Changing a minibinder against the chaperone IbpA

The target is the molecular chaperone IbpA, of the HSP20 family, from Thermoactinomycetaceae.

Target sequence: MLRPWLAKGPEDWVGEIFLQMQRLSQELEQNRIHGDFYQKDGMLIVMIEIPGLRERHEIDVRVEGQILIVRGTTGSTDSVEESAFVYEMLLPGKVEVSRMETHADPTDRMLTIRLPLM

Starting minibinder: SPSTFSAAFEEIIREGNRELILRFAPVAERVLKKYGIELVSLVLRGNHVKIYARRGGVKRTYDIDVRPEDYSEDSMERLVESLDLDAFVNQ

Backbone model:
């Protein structure tokens, strides 16, 4: 699959596409999704603060290779449109995906993912 | 829906971010190992990369903005080597 932002050569329109990607990246950072993790008692605990976090069943959490992928939509009851979000993290070690537990707390805007380390 | 085009564009960006993680992580790990530093994790949000590193029980994070010229392995290697790794080693 070709990635348009990896276009070869120093073309002006390639630079324009990259600038648009930079603006998108800045807008996503201003949406203030913050994540961190820690390890305790053989568990990896990932905590992600997501403004407009919804219920757990509306959130897709999966592991592909060594990458934790969290996807979903955010939204508020005000006039704000729904927004897609994605959070991708390289896992610090091998995990037992079949025992993954996820808890979403929309009030605190906190998604907690627990994965046993192998 | 109007999000159909937007969703396709976001998928292209998302696949590119995943590819960047997969290409960046081995290079970062190789460079950090030269200094006895372990790569613990890496998070990518847009063009911003956060590197979680550990040495001798001490943890540090490094924040990097990635530009198009940084997408080669040589450029990624130089980018990681430009981090203040000596300060980490000298703790």
């Amino acid at each position: 699959m070709l990635r348009p932002w990896l276009a070869k050569g120093p073309e002006d329109w390639v630079g324009e596409i990259f600038l648009q990607m930079q603006r998108l990246s800045q807008e996503l950072e201003q949406n203030r999704i913050h994540g961190d993790f820690y390890q305790k008692d053989g568990m990896l605990i990932v905590m992600i603060e997501i403004p407009g976090l919804r219920e757990r069943h509306e959130i897709d959490v999966r592991v592909e290779g060594q990458i934790l992928i969290v996807r979903g939509t955010t939204g508020s009851t005000d006039s704000v449109e729904e927004s897609a979000f994605v959070y991708e993290m390289l896992l610090p070690g091998k995990v037992e995906v079949s025992r993954m537990e996820t808890h979403a707390d929309p009030t605190d805007r906190m998604l907690t993912i627990r994965l046993p380390l192998m | 829906s109007p999000s159909t085009f937007s969703a396709a564009f976001e998928e292209i960006i998302r696949e590119g971010n995943r590819e960047l993680i997969l290409r960046f992580a081995p290079v970062a790990e190789r460079v950090l190992k030269k200094y006895g530093i372990e790569l613990v994790s890496l998070v990518l949000r847009g063009n911003h990369v956060k590197i979680y590193a550990r040495r001798g029980g001490v943890k540090r994070t490094y924040d990097i903005d990635v530009r198009p010229e940084d997408y080669s392995e040589d450029s990624m290697e130089r980018l990681v080597e430009s981090l203040d790794l000596d300060a980490f080693v000298n703790q």

Every structure and binding outcome here is a computer prediction rather than a measurement.

The first candidate is I12V+I21V. The binder's Ile12 makes no lasting contact, while Ile21, on its second helix, rests against target Ile67, Glu88 and Leu90. The modelled interface is plausibly less stable afterward, so the starting sequence remains the working design. The candidate cannot be placed reliably on the target. Valine may be too short for that largely hydrophobic patch, though the change at 12 could also matter.

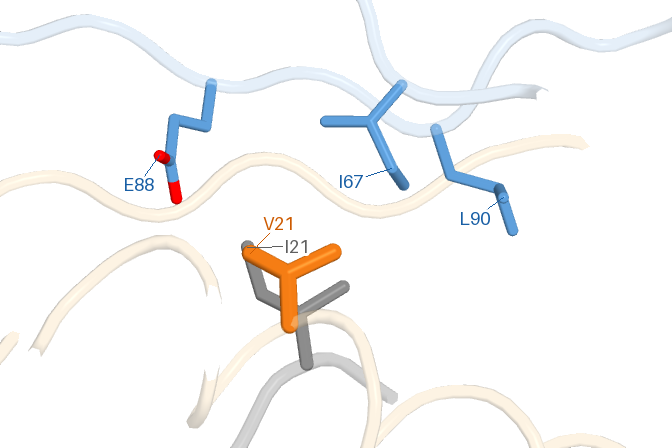
I21V beside target Ile67, Glu88 and Leu90, with the old side chain gray, the new one orange and target residues blue. Dashes in these pictures mark polar contacts in a single prediction; only those that persist from model to model count as bonds in the text.

Next is R14I+E15L, on the first helix. Binder Arg14 touches target Val86 and lies near the like-charged Arg71, while binder Glu15 has a backbone hydrogen bond with target Arg3. Predicted binding holds, and the pair is not kept. The binder shifts, Ile14 meets target Arg71 and Val86, and Leu15 has no regular partner. Relief of repulsion may be offset by the lost bond.

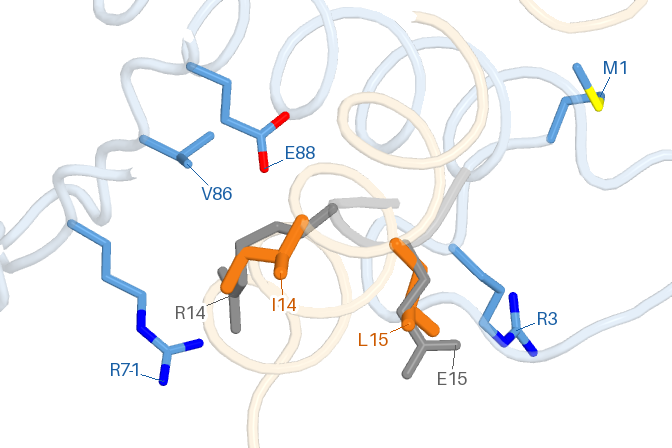
R14I+E15L near target Arg3, Arg71 and Val86.

R14K+I21F+G46N+R67K revisits binder Arg14 and Ile21 and alters the loop residues Gly46 and Arg67, which graze target Ser25 and Phe18, respectively. Here the changes lower predicted binding and are dropped. No dependable complex emerges. Both replacements of Ile21 occur in weaker candidates, hinting that its shape matters, but neither is tested alone.

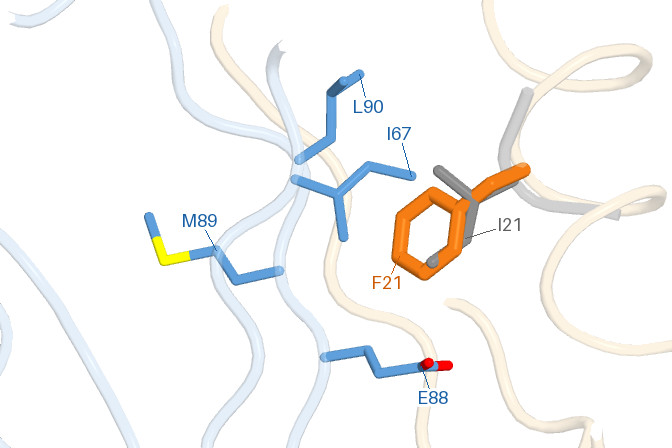
I21F beside target Ile67, Glu88, Met89 and Leu90.

E15W+R18N replaces binder Glu15, bonded to target Arg3, and Arg18, which lies against target Ile67. Should it be adopted, the target is expected to be held about equally tightly, so the working design stays. In a shifted arrangement, Asn18 keeps the Ile67 contact and hydrogen-bonds to target Glu64. Trp15 finds no stable partner, so its large ring seems to add little.

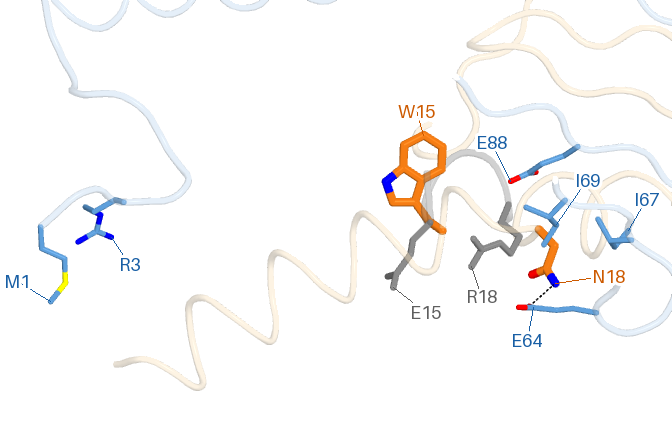
E15W+R18N near target Arg3, Glu64 and Ile67.

In I13V+L42W, binder Ile13 only brushes target Leu24, whereas Leu42, on the first strand, pairs its backbone with target Leu90 and also touches that residue. Due to these changes, the predicted interaction is undermined, and they are discarded. The binder's position becomes uncertain. Tryptophan may crowd the strand pairing, which needs the two backbones close together.

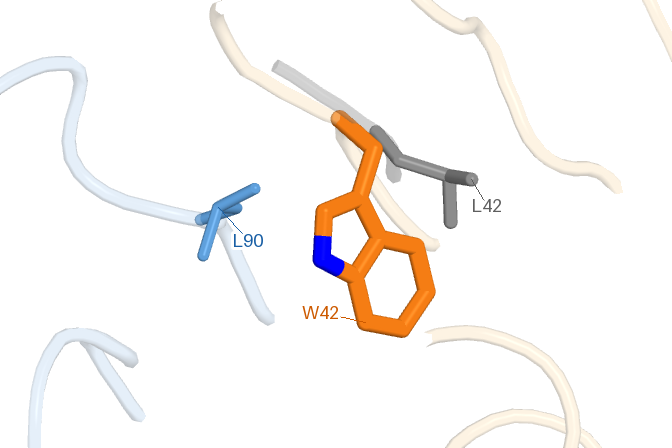
L42W beside target Leu90.

L39W+P68E changes binder Leu39, a first-strand residue just reaching target Leu90, and Pro68, a loop residue against target Phe18. It likely makes a looser binder than the working design and is set aside. Without a trustworthy structure, either an oversized ring at 39 or a charge beside the target's phenylalanine could be responsible.

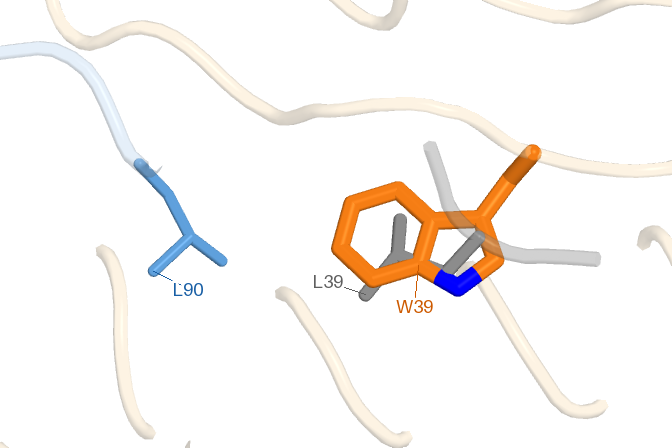
L39W beside target Leu90.

N17R+S41T alters binder Asn17, in a loop skimming target Glu88, and Ser41, which touches target Phe37 and hydrogen-bonds to the Leu90 backbone. The modelled interface is plausibly as stable as before, and the pair is not kept. Arg17 bonds to target Ser25 and forms salt bridges with Glu29 and Glu88, while Thr41 preserves serine's contacts. The binder also shifts, and its Leu42 loses side-chain packing with target Leu90. New salt bridges need not bring a net gain.

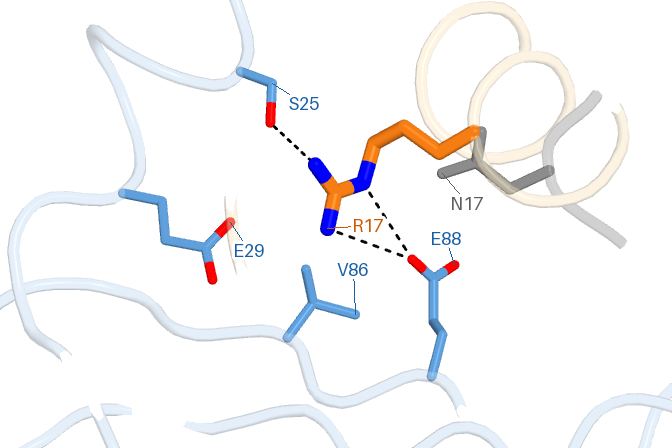
N17R near target Ser25, Glu29 and Glu88.

R18A+R45E removes two binder arginines: Arg18, against target Ile67, and first-strand Arg45, bonded to the backbone of target Val86. Predicted binding improves greatly, and this becomes the working design. The binder resettles, with Asn17 and Ala18 making backbone hydrogen bonds with target Glu88. Glu45 forms a salt bridge with target Arg32, touches His34 and Tyr87, and bonds to the Gly35 backbone. Alanine may allow a closer approach while glutamate suits the positive charge nearby, but their shares cannot be separated.

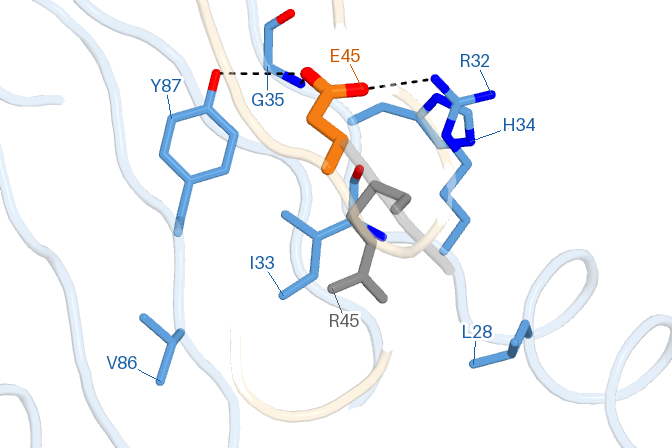
R45E among target Arg32, His34, Gly35, Val86 and Tyr87.

S41T+V43A changes binder Ser41, still engaging target Phe37 and Leu90, and Val43, which faces target Tyr87 and Met89. Here the pair raises predicted binding and is carried forward. Both new residues keep the same partners, so the contacts do not explain the gain. Threonine generally favors strands, and alanine may let the paired strands sit more comfortably.

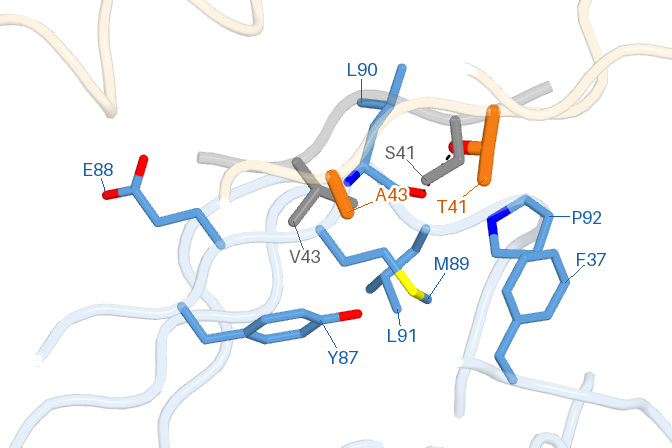
S41T+V43A against target Phe37, Tyr87, Met89 and Leu90.

In P2L+F9Y+A43L+D63L, binder Pro2 has no regular partner, Phe9 touches target Leu24, Ala43 faces target Tyr87 and Met89, and Asp63 forms a salt bridge with target Arg32. Should these changes be adopted, the target is expected to be held far more weakly, so they are rejected. The model finds no convincing placement. Crowding at 43 and loss of the salt bridge are both possible causes.

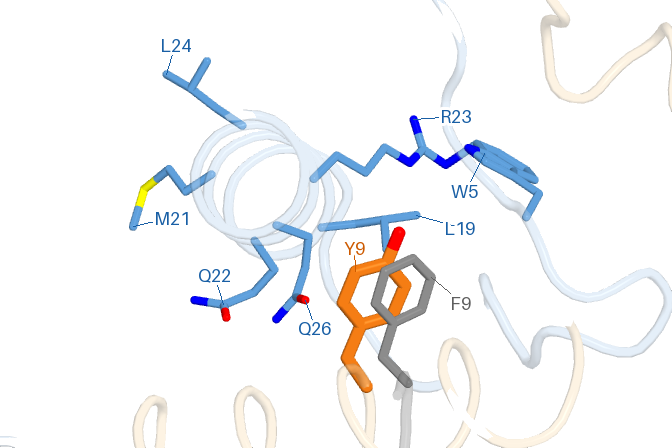
F9Y near target Arg23, Leu24 and Gln26.

F5T+A43I+G46V+Y52L again changes binder Ala43. Of the other binder residues, Phe5 touches target Ile17 and Gln20, Gly46 pairs with the backbone of target Val86, and second-strand Tyr52 contacts target Phe37 and bonds to the Gly35 backbone. Due to this set, the predicted interaction is severely undermined, and the working design stands. The complex is too uncertain to read, but branched side chains at 43 and 46 might obstruct strand pairing.

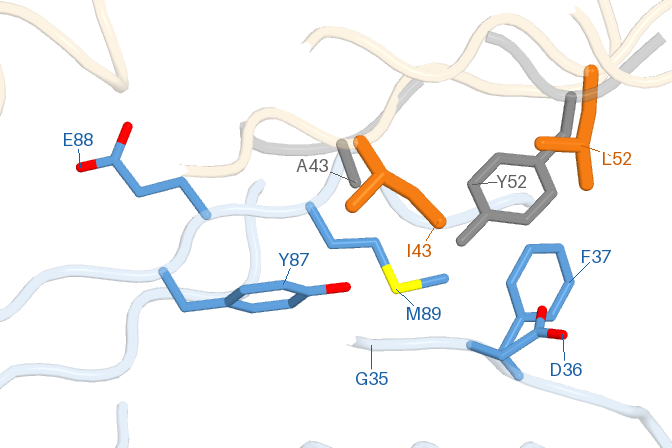
A43I+Y52L near target Gly35, Phe37, Tyr87 and Met89.

P2Y+F9L+E45F+N47M replaces the binder's unengaged Pro2, Phe9 against target Leu24, Glu45 with its bonds to target Arg32 and Gly35, and Asn47, which grazes target Ser25 and Leu28. The result is likely a looser binder and is not kept. Tyr2 reaches target Ile17 and Gln20, Leu9 retains its partner, and Met47 has none. Phe45 lies against target Arg32 and Ile33 but cannot make glutamate's polar bonds, a loss the added packing may not repay.

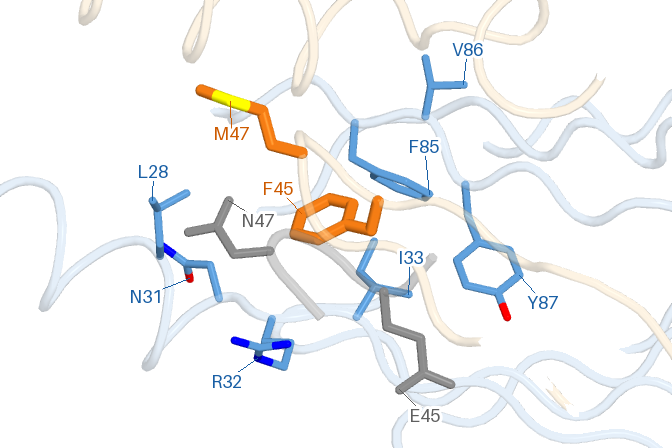
E45F+N47M near target Leu28, Arg32, Ile33 and Tyr87.

I13F+L42E+A43V+L44N changes binder Ile13, now brushing target Leu28, and the middle of the first strand, where Leu42 and Leu44 pair with target Leu90 and Glu88 on either side of Ala43. The modelled interface is plausibly much less stable, and the set is dropped. Although the binder shifts, the backbone pairing survives, Val43 still faces target Tyr87 and Met89, and Phe13 reaches target Ile69. Swapping leucines for polar residues may weaken the hydrophobic support behind the strand.

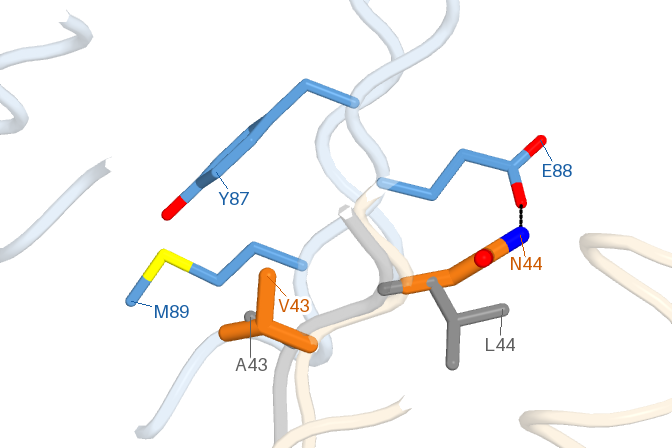
A43V+L44N along target Tyr87, Glu88 and Met89.

In F5N+A18Q+V40E+E45R, binder Phe5 touches target Ile17 and Gln20, Ala18 bonds with target Glu88, Val40 skims target Phe37 and Pro92, and Glu45 pairs with target Arg32. Predicted binding worsens sharply, and the candidate is discarded. In the shifted complex, Asn5 is disengaged, Gln18 turns to target Glu64 and Ile67, Glu40 meets target Phe37, and Arg45 engages target Ile33. Undoing the alanine and glutamate introduced together earlier probably contributes.

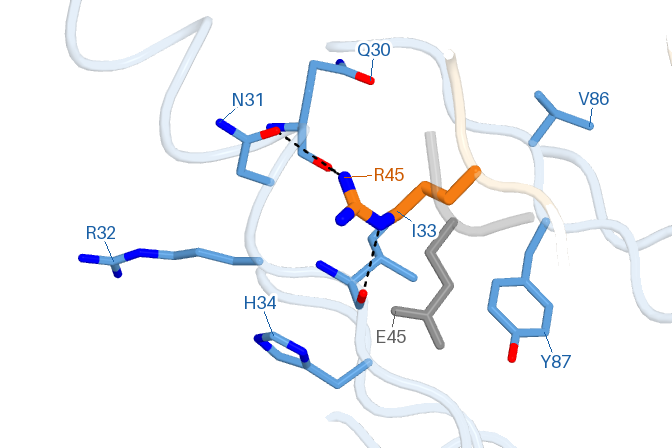
E45R near target Arg32, Ile33 and His34.

K50E+K59R changes binder Lys50, a second-strand residue bonded to the target Gly35 backbone near the like-charged Arg32, and Lys59, unengaged on the third strand. Here the pair greatly lowers predicted binding and is rejected. Arg59 gains a salt bridge with target Asp36, and Glu50 contacts target His34 and Tyr87, while binder Glu45 loses its bridge to target Arg32. Glutamates at 45 and 50 may repel each other, so removing an apparent charge conflict could create another.

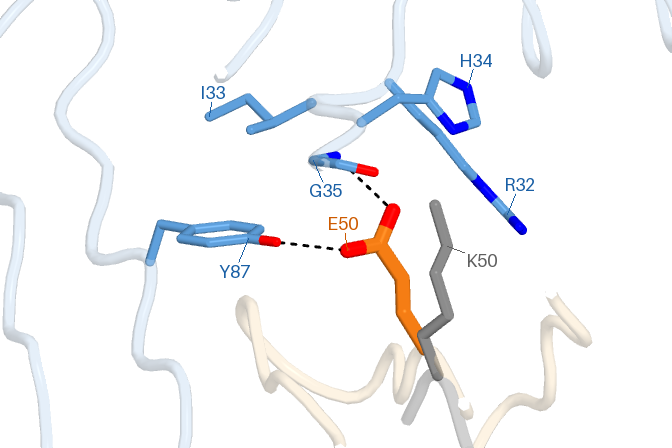
K50E near target Arg32, His34, Gly35 and Tyr87.

A18H+E45I replaces binder Ala18, bonded with target Glu88, and Glu45, lying among target Arg32, His34, Gly35 and Tyr87. Should it be adopted, the target is expected to be held more weakly, so the working design stays. His18 touches target Ile67 and Ile69 and bonds to Glu88, but Ile45 only meets target Ile33. Binder His48 and Lys50 also lose hydrogen bonds, suggesting that glutamate helps organize this polar region.

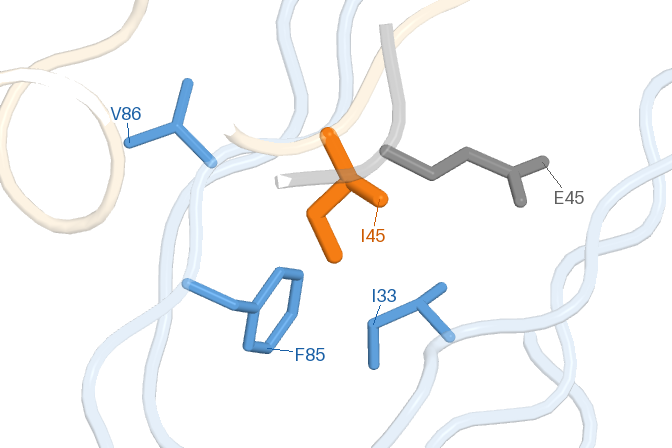
E45I near target Ile33, Phe85 and Val86, with the old binder superimposed on the new arrangement.

In L39F+V40L+Y52F+K59R, binder Leu39 and Lys59 lack lasting contacts, Val40 skims target Phe37 and Pro92, and Tyr52 engages target Gly35 and Phe37. Due to these changes, the predicted interaction is reinforced, giving a new working design. The binder shifts, with Phe39 reaching target Leu90, Leu40 meeting target Phe37, and Phe52 covering target Asp36 and Phe37. Arg59 forms a salt bridge with target Asp36 and bonds to the Phe37 backbone. Fuller coverage here probably helps, though no change is isolated. Binder Glu45 loses its bridge to target Arg32, so that bridge appears dispensable.

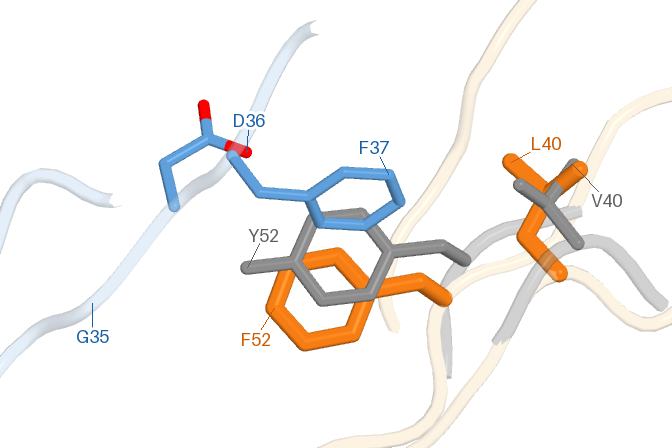
V40L+Y52F around target Gly35, Asp36 and Phe37.

L40W+T41F changes binder Leu40 and Thr41, both against target Phe37, with Thr41 also bonded to the target Leu90 backbone. It likely makes a far looser binder and is dropped. No reliable complex is predicted. Adjacent large rings may overfill the site, and phenylalanine lacks the hydroxyl that serine and threonine offer.

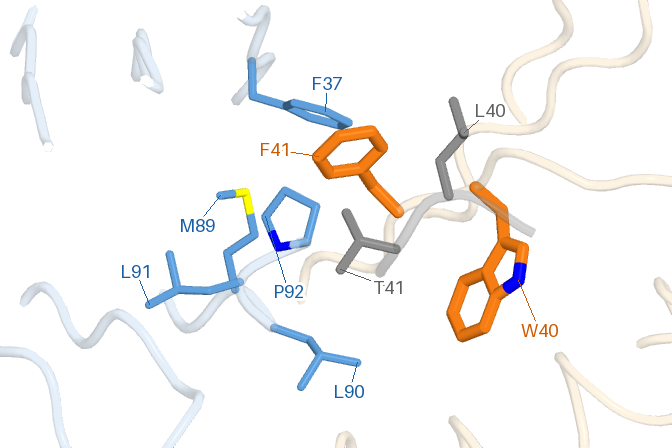
L40W+T41F near target Phe37, Met89 and Leu90, with the variant superimposed on the earlier design's arrangement.

A43T+R59L replaces binder Ala43, facing target Tyr87 and Met89, and Arg59, bonded to target Asp36 and Phe37. The modelled interface is plausibly less stable, and the pair is not kept. Thr43 retains alanine's partners, but Leu59 disengages and binder Leu40 loses target Phe37. Losing arginine's bonds is a likely cause, though extra bulk at 43 may contribute.

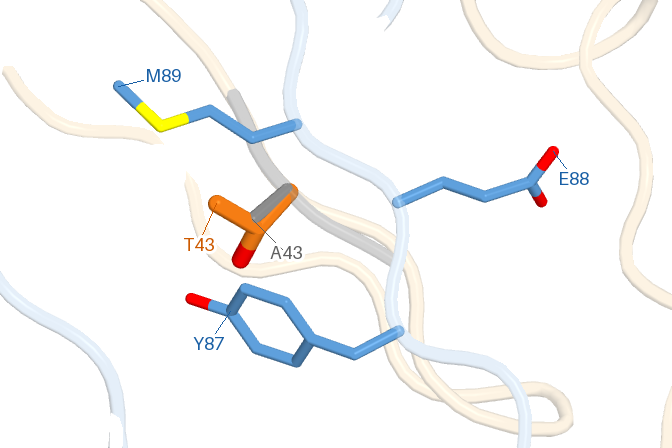
A43T beside target Tyr87, Glu88 and Met89.

The best design overall carries R18A+L39F+V40L+S41T+V43A+R45E+Y52F+K59R. Its interface is confidently modelled, and its predicted binding is far better than at the start.

Final minibinder: SPSTFSAAFEEIIREGNAELILRFAPVAERVLKKYGIEFLTLALEGNHVKIFARRGGVRRTYDIDVRPEDYSEDSMERLVESLDLDAFVNQ

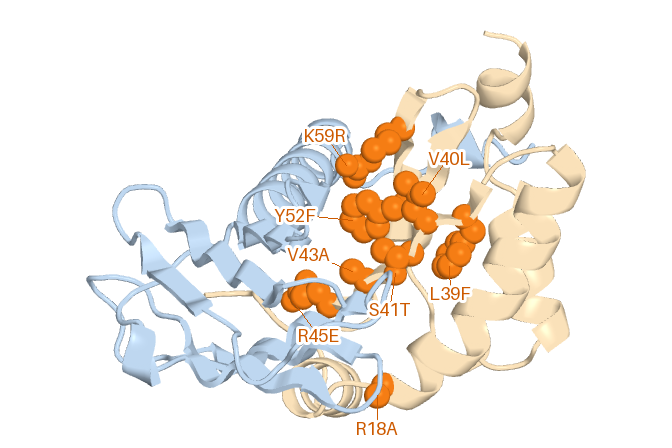
The final complex, with the target pale blue, the binder pale orange and side chains that differ from the start as orange spheres.

The predictions favor a binder strand running along target Tyr87 to Leu90, with leucines at binder 42 and 44 pairing backbone to backbone. They favor threonine at 41 for its hydroxyl and a small alanine at 43 facing target Tyr87 and Met89. Around target Phe37 and Leu90, they favor the hydrophobic binder residues Phe39, Leu40 and Phe52, with Arg59 reaching target Asp36. On the second helix, binder Ala18 sits by target Glu88, while Ile21 and Leu22 cover target Ile67. Near the target's Arg32 loop, the favored binder residues are Glu45, His48 and Lys50.

The predictions lean against tryptophan at binder 39, 40 or 42, an aromatic ring at 41, larger residues at 43, polar replacements for the strand's leucines, changes to Ile21, hydrophobic or positive residues at 45, and glutamate at 50. Each preference comes from changes made in combination, so it is firmer for the group than for any single position.